# A two-helix minibinder against TrmB

A proline at the tip of a helix, directly after another proline, was the landmark of this site on TrmB, a sugar-specific transcriptional regulator from Halobacteria.

Target sequence, possibly one domain of the protein: MDEETRAVLEEMPPSAKLVYKTLEYEGPLTQGELATESLLPSRTVRYALTTLTEEGVIEERLHIQDARKRLYSLSSEEHATADSDIAVDEPS

Starting binder, 66 residues: SNNFSYAADLREVRRNMRMTARYIRRTERLLANGEEELSEKVRAALRRRLRKLKRTFRLYEEVLAQ

This is the structural model for those sequences.
């Protein structure tokens, strides 16, 4: 995690930090999966996801199977996972 | 505002951490005391649940230490 992301997270509510760490550990998840994995209420997860997305520290995508669902992942982890596992991807 | 519900959020996270600790203890007791009646399939499922609960608890600890 880079220092700018750390600084942004430090100012966030505990639930948002927990959602971020859950994504860091579990990889891409839907809102419902985050509630299950973090044991936080669904509305708390939803608010956390909105905040984290607005700050740019996580990304949301349309779910492959159901366009009404959103899949959430770390901005840096998804980039790093896709690119750095094989070789350092520097075209970003 | 950014701090509008911070105190309520902190209380909720602390409460959920305590709940998670209770789930861990209950799961550990089931594995320890229910051995004669649990199939290996059920025992494996409980072990997986326990590992996830402990992971979640550790994340709560990390967040609240900040």

The binder's first helix lay across target P13, P14 and S15 and reached the loop from L39 to P41. Its second helix covered target L18 and K21, along with a rim formed by Y25, E26 and E37. All structures and outcomes here came from computer prediction, and none from an assay. Each variant was built on and compared with the reference, the best design up to that point.

## The helix tip and the neighboring loop

With D9->A and Y60->H, the complex was predicted to form far less readily. Binder D9 had rested against target P13 and hydrogen-bonded to the backbone and side chain of S15, while binder Y60 had met target L18 and bonded to the S38 backbone. The variant could not be placed reliably. Alanine cannot make the aspartate's bonds, a plausible cost, though the histidine may also have mattered.

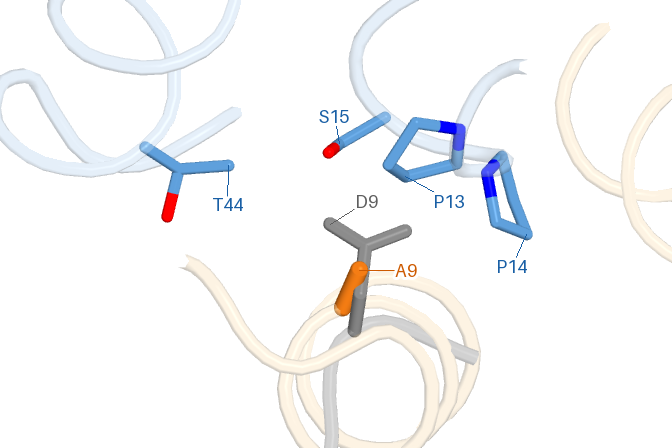
Binder D9->A beside target P13, P14, S15 and T44, with the old side chain gray, the new one orange and target residues blue. Here and below, any dashes link polar atoms that lie close in one sampled model; the description keeps to bonds found in a majority of the models.

Here E12->I with N16->L sharply lowered predicted binding. Binder E12 had lain against target P41 and hydrogen-bonded to T44, whereas isoleucine only grazed them. Binder L16 reached target L40 but gave up the asparagine's bond to the L39 backbone. Binder T20 and T56 also lost contacts along target E37 to L39, suggesting that the pair of hydrophobic side chains unsettled this stretch.

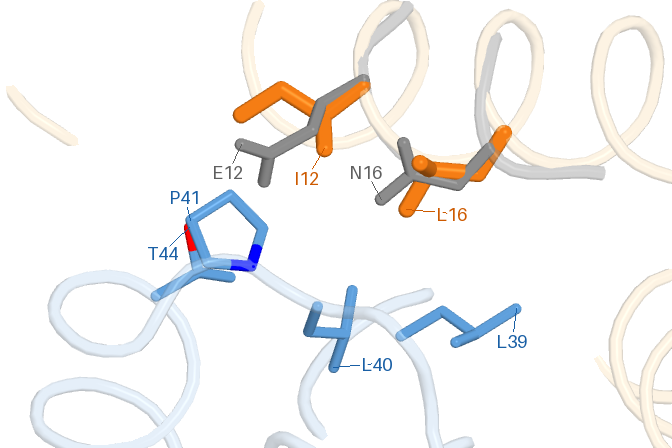
Binder E12->I and N16->L beside target L39, L40, P41 and T44.

Carrying Y6->W and R55->K, the binder was impaired in modelled binding relative to the reference. Binder Y6 had covered target P13 and P14; the larger tryptophan lay on E11, M12 and P13 instead. Lysine preserved the arginine's salt bridge to target E26 but lost Y25, which binder L59 picked up. Leaving P14 may have hurt, although neither replacement was isolated.

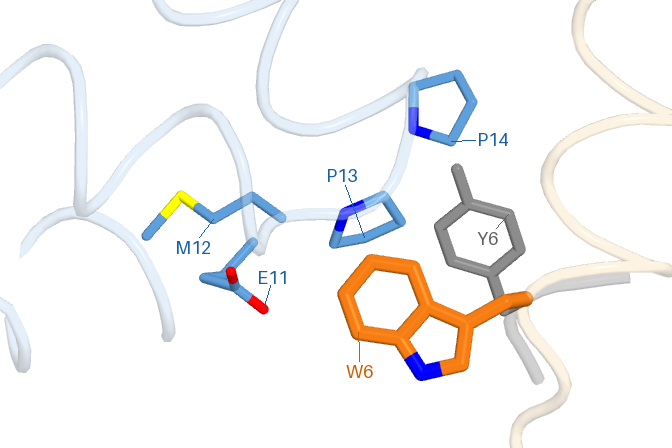
Binder Y6->W with target E11, M12, P13 and P14.

Where D9->T and V13->L were made, predicted affinity fell steeply, and no dependable arrangement of the complex emerged. Threonine lacks the charge and reach with which binder D9 had engaged target S15. Binder V13 had fitted against target P14 and S15, where a longer leucine might be crowded. Either could have disturbed the helix tip.

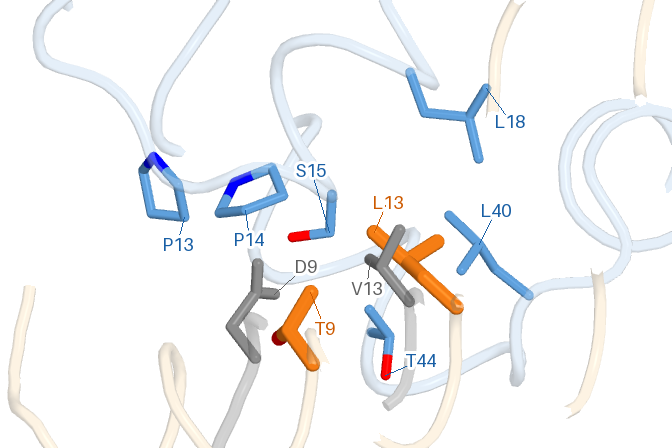
Binder D9->T and V13->L among target P13, P14, S15, L18, L40 and T44.

## The charged rim and the proline-tipped helix

After L10->V and K52->M, the complex was expected to form much less readily. Valine still met target P14, as leucine had. Binder K52, however, had formed a salt bridge with target E37, which the neutral methionine merely brushed. Binder L59 gained target L18, but the missing charge pair offered the likeliest visible explanation.

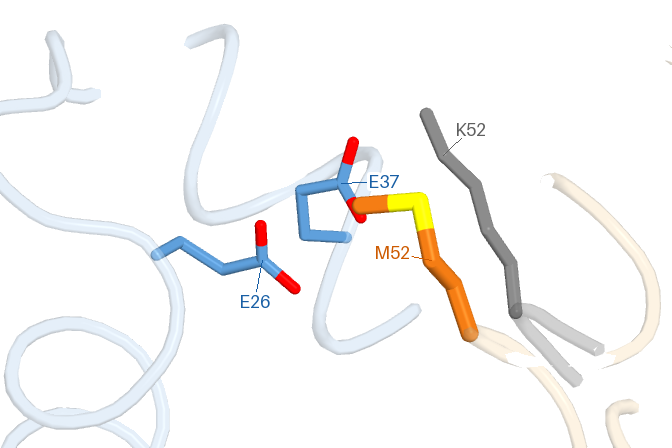
Binder K52->M near target E26 and E37.

Together, L10->I and L59->A lowered computed binding. Isoleucine maintained the contact with target P14. Binder L59 had leaned on target K21, whose long hydrocarbon stem suits a nonpolar partner, and alanine scarcely reached it. Binder T56 also came away from target S38. Thinner packing beneath the second helix probably contributed.

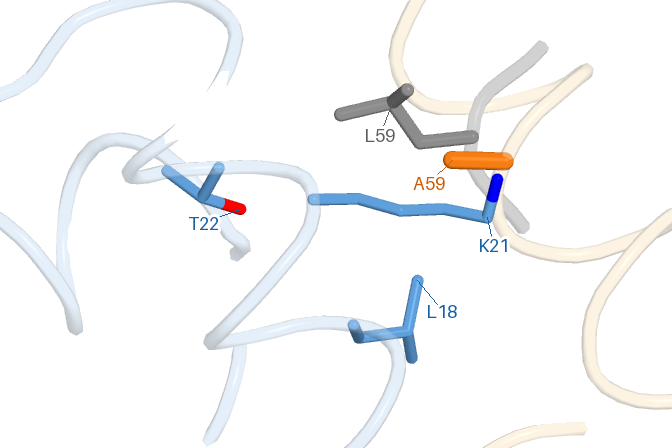
Binder L59->A facing target L18, K21 and T22.

With D9->P and R55->F, the binder was severely impaired in predicted binding. Its position on the target was uncertain, so new contacts could not be read. Proline cannot reproduce the aspartate's bonds to target S15 and tends to distort helices, while phenylalanine cannot replace the arginine's salt bridge to target E26. Both were plausible liabilities.

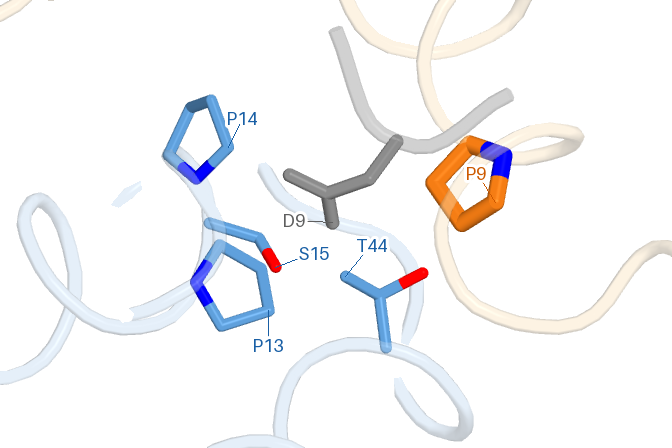
Binder D9->P beside target P13, P14, S15 and T44.

Where E12->A and R55->M were introduced, modelled affinity dropped sharply. Alanine made no lasting contact in place of the glutamate's hold on target P41 and T44. Methionine stayed against target Y25 but lost the salt bridge to E26. Elsewhere, binder T20 left target L39 and binder L59 gained target L18. Losing polar contacts on both helices may have been too much for this reference.

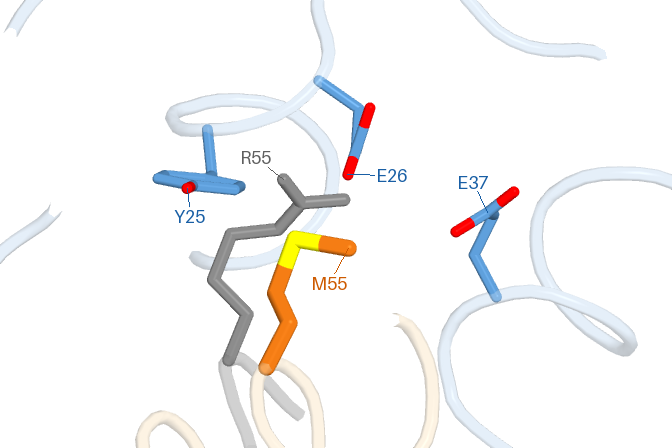
Binder R55->M with target Y25, E26 and E37.

When the binder underwent R55->M and Q66->Y, its complex was predicted to form far less readily. The terminal tyrosine only skimmed target K17, just as glutamine had. Methionine again retained target Y25 without the E26 salt bridge, and binder V63 lost target K21. Apparently nothing was gained to offset these losses.

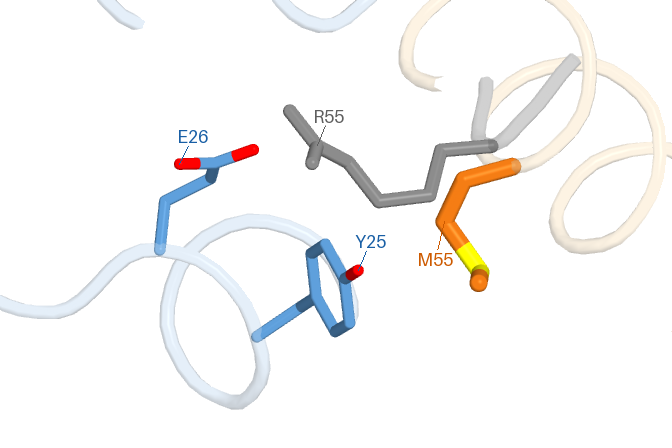
Binder R55->M next to target Y25 and E26.

Here T56->Q with V63->F greatly reduced predicted binding and left no trustworthy model of the complex. Binder T56 had bonded to the backbone of target E37 and rested on S38 and L39. Binder V63 had nestled among target P14, K17, L18 and K21. Both replacements added bulk at close-fitting positions, so crowding was a reasonable inference. The starting design remained the reference.

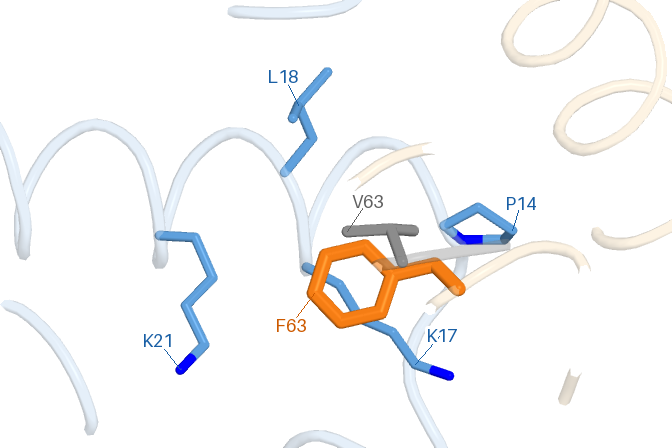
Binder V63->F among target P14, K17, L18 and K21.

## The surface around target P41 and T44

Carrying E12->V and N16->S, the binder was improved in predicted binding. Valine sat against target P41 and T44 without the glutamate's hydrogen bond. Serine lost the asparagine's bond to the target L39 backbone and touched the loop only lightly. Meanwhile, binder Y60 gained target L40 and binder T56 lost target L39. Compact side chains may have let the loop settle more comfortably, though the credit belonged to the pair. Both were carried forward in the new reference.

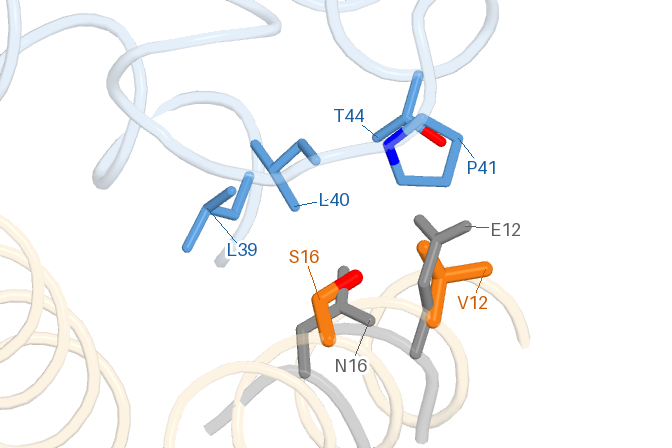
Binder E12->V and N16->S beside target L39, L40, P41 and T44.

Where V12->A and R55->M were made, computed affinity plunged. Alanine gave up the valine's packing against target P41 and T44, while methionine lost target Y25 and barely reached E26. Binder S16 gained target L39, but binder T56 and Y60 lost target S38 and L40, respectively. The interface seemed to loosen along both helices, with neither replacement separately accountable.

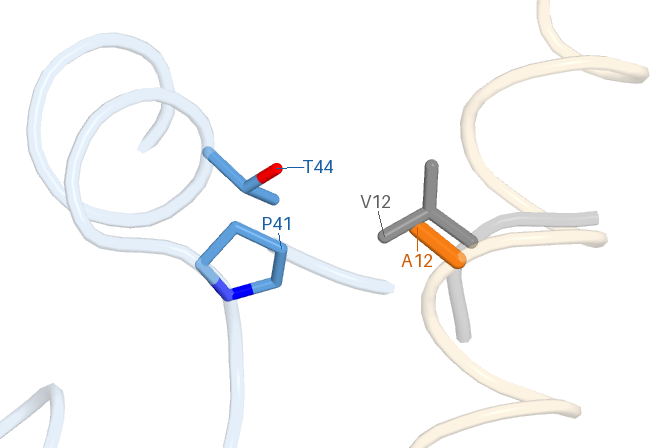
Binder V12->A opposite target P41 and T44.

With V12->I and E62->L, the complex was expected to form less readily. Isoleucine held target P41 but not T44, and binder Y60 lost target L40. Binder E62 had formed a salt bridge with target K21, whereas leucine found no stable partner. Removing that charge pair was a plausible cost, alongside a poorer fit at the loop.

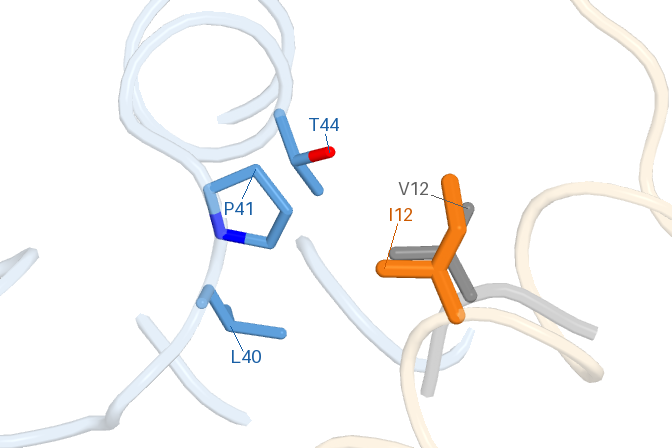
Binder V12->I near target L40, P41 and T44.

## Target L18, Y25 and the L39 loop

Here R55->M with Y60->I raised predicted binding. Methionine lay against target Y25 without the arginine's bridge to E26. Isoleucine retained target L18 but surrendered the tyrosine's contact with L40 and its bond to the S38 backbone. Binder S16 now bonded to that backbone and met target L39, while binder Y6 lost target P13 and binder V12 lost target T44.

Since R55->M had previously appeared only in much poorer variants, its effect probably depended on its surroundings. The smaller residue at binder position 60 may have allowed S16 to engage the loop, but Y60->I was never tried alone. Both replacements entered the reference.

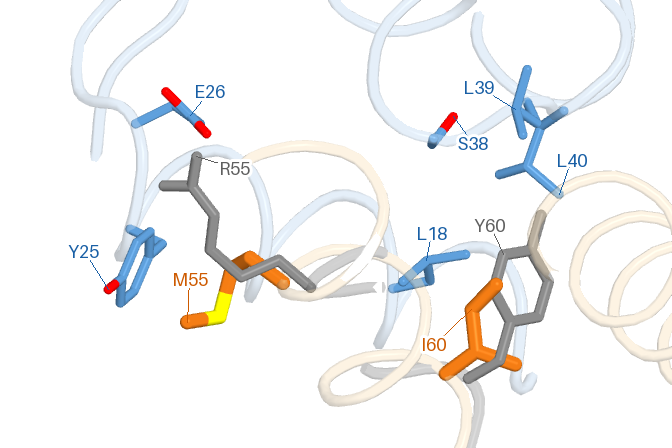
Binder Y60->I and R55->M with target L18, Y25, E26, S38, L39 and L40.

Carrying V12->A and M19->R, the binder was essentially unchanged in modelled binding. Alanine weakened the contact with target P41. Arginine settled against target L39, which methionine had only grazed, while binder T20 lost it. Alanine at position 12 was therefore tolerable in this setting, perhaps because the arginine compensated. Neither replacement was kept.

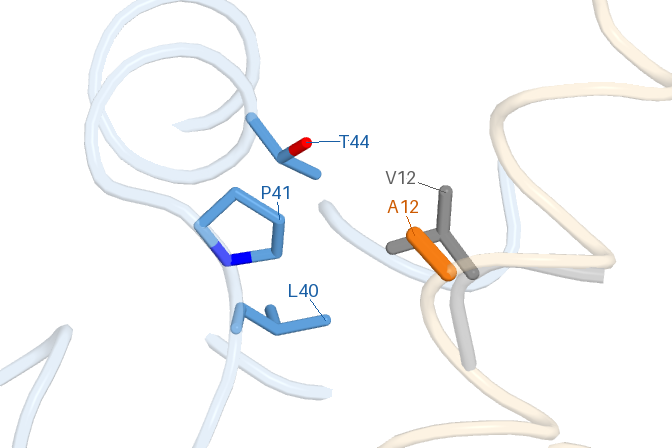
Binder V12->A beside target L40, P41 and T44.

Where M19->R and T20->V were made, predicted affinity was roughly preserved. Arginine rested on target L39 and bonded to its backbone, valine took over the threonine's contact with the same residue, and binder Y6 regained target P13. The added contacts did not explain the lack of improvement, and the reference stood.

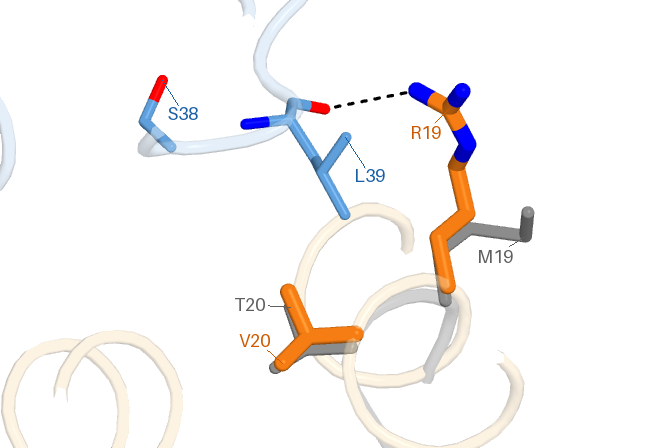
Binder T20->V and M19->R next to target S38 and L39.

## The whole interface

The best design overall carried E12->V, N16->S, R55->M and Y60->I. It was predicted to bind better than the start, with a confidently modelled interface.

Final sequence: SNNFSYAADLRVVRRSMRMTARYIRRTERLLANGEEELSEKVRAALRRRLRKLKMTFRLIEEVLAQ

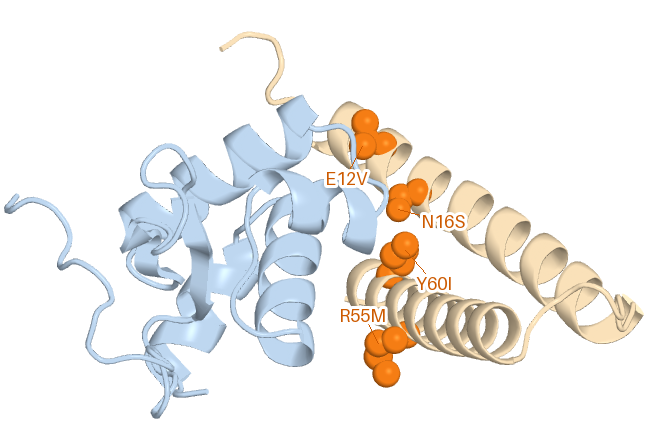
The final complex, with the target pale blue, the binder pale orange and side chains that differ from the start as orange spheres.

At the target's helix tip, the predictions favored an aspartate at binder position 9, bonded to target S15. A carboxylate generally suits the exposed backbone amides at the start of a helix. Every variant lacking it lost a reliable placement, although each also carried another replacement. Around it, binder Y6, L10 and V13 supplied nonpolar cover for target P14.

Along the target's loop, the favored combination was compact: valine at binder position 12 against target P41, and serine at 16, which in the final model bonded to the backbone of target S38 and L39. Binder positions 19 and 20 tolerated arginine and valine without evident benefit.

On the second helix, the predictions favored aliphatic binder residues L59, I60 and V63 over target L18 and K21, with a small polar T56 at the target E37 backbone. Complementary charges flanked them, binder K52 for target E37 and binder E62 for target K21. Methionine at binder position 55, against target Y25, was favored only alongside I60.

Because all replacements came in pairs, the cautions remained inferences. The predictions argued against replacing binder D9, removing the charges at 52 or 62, trimming L59 to alanine, or putting bulkier side chains at 6, 13, 56 or 63.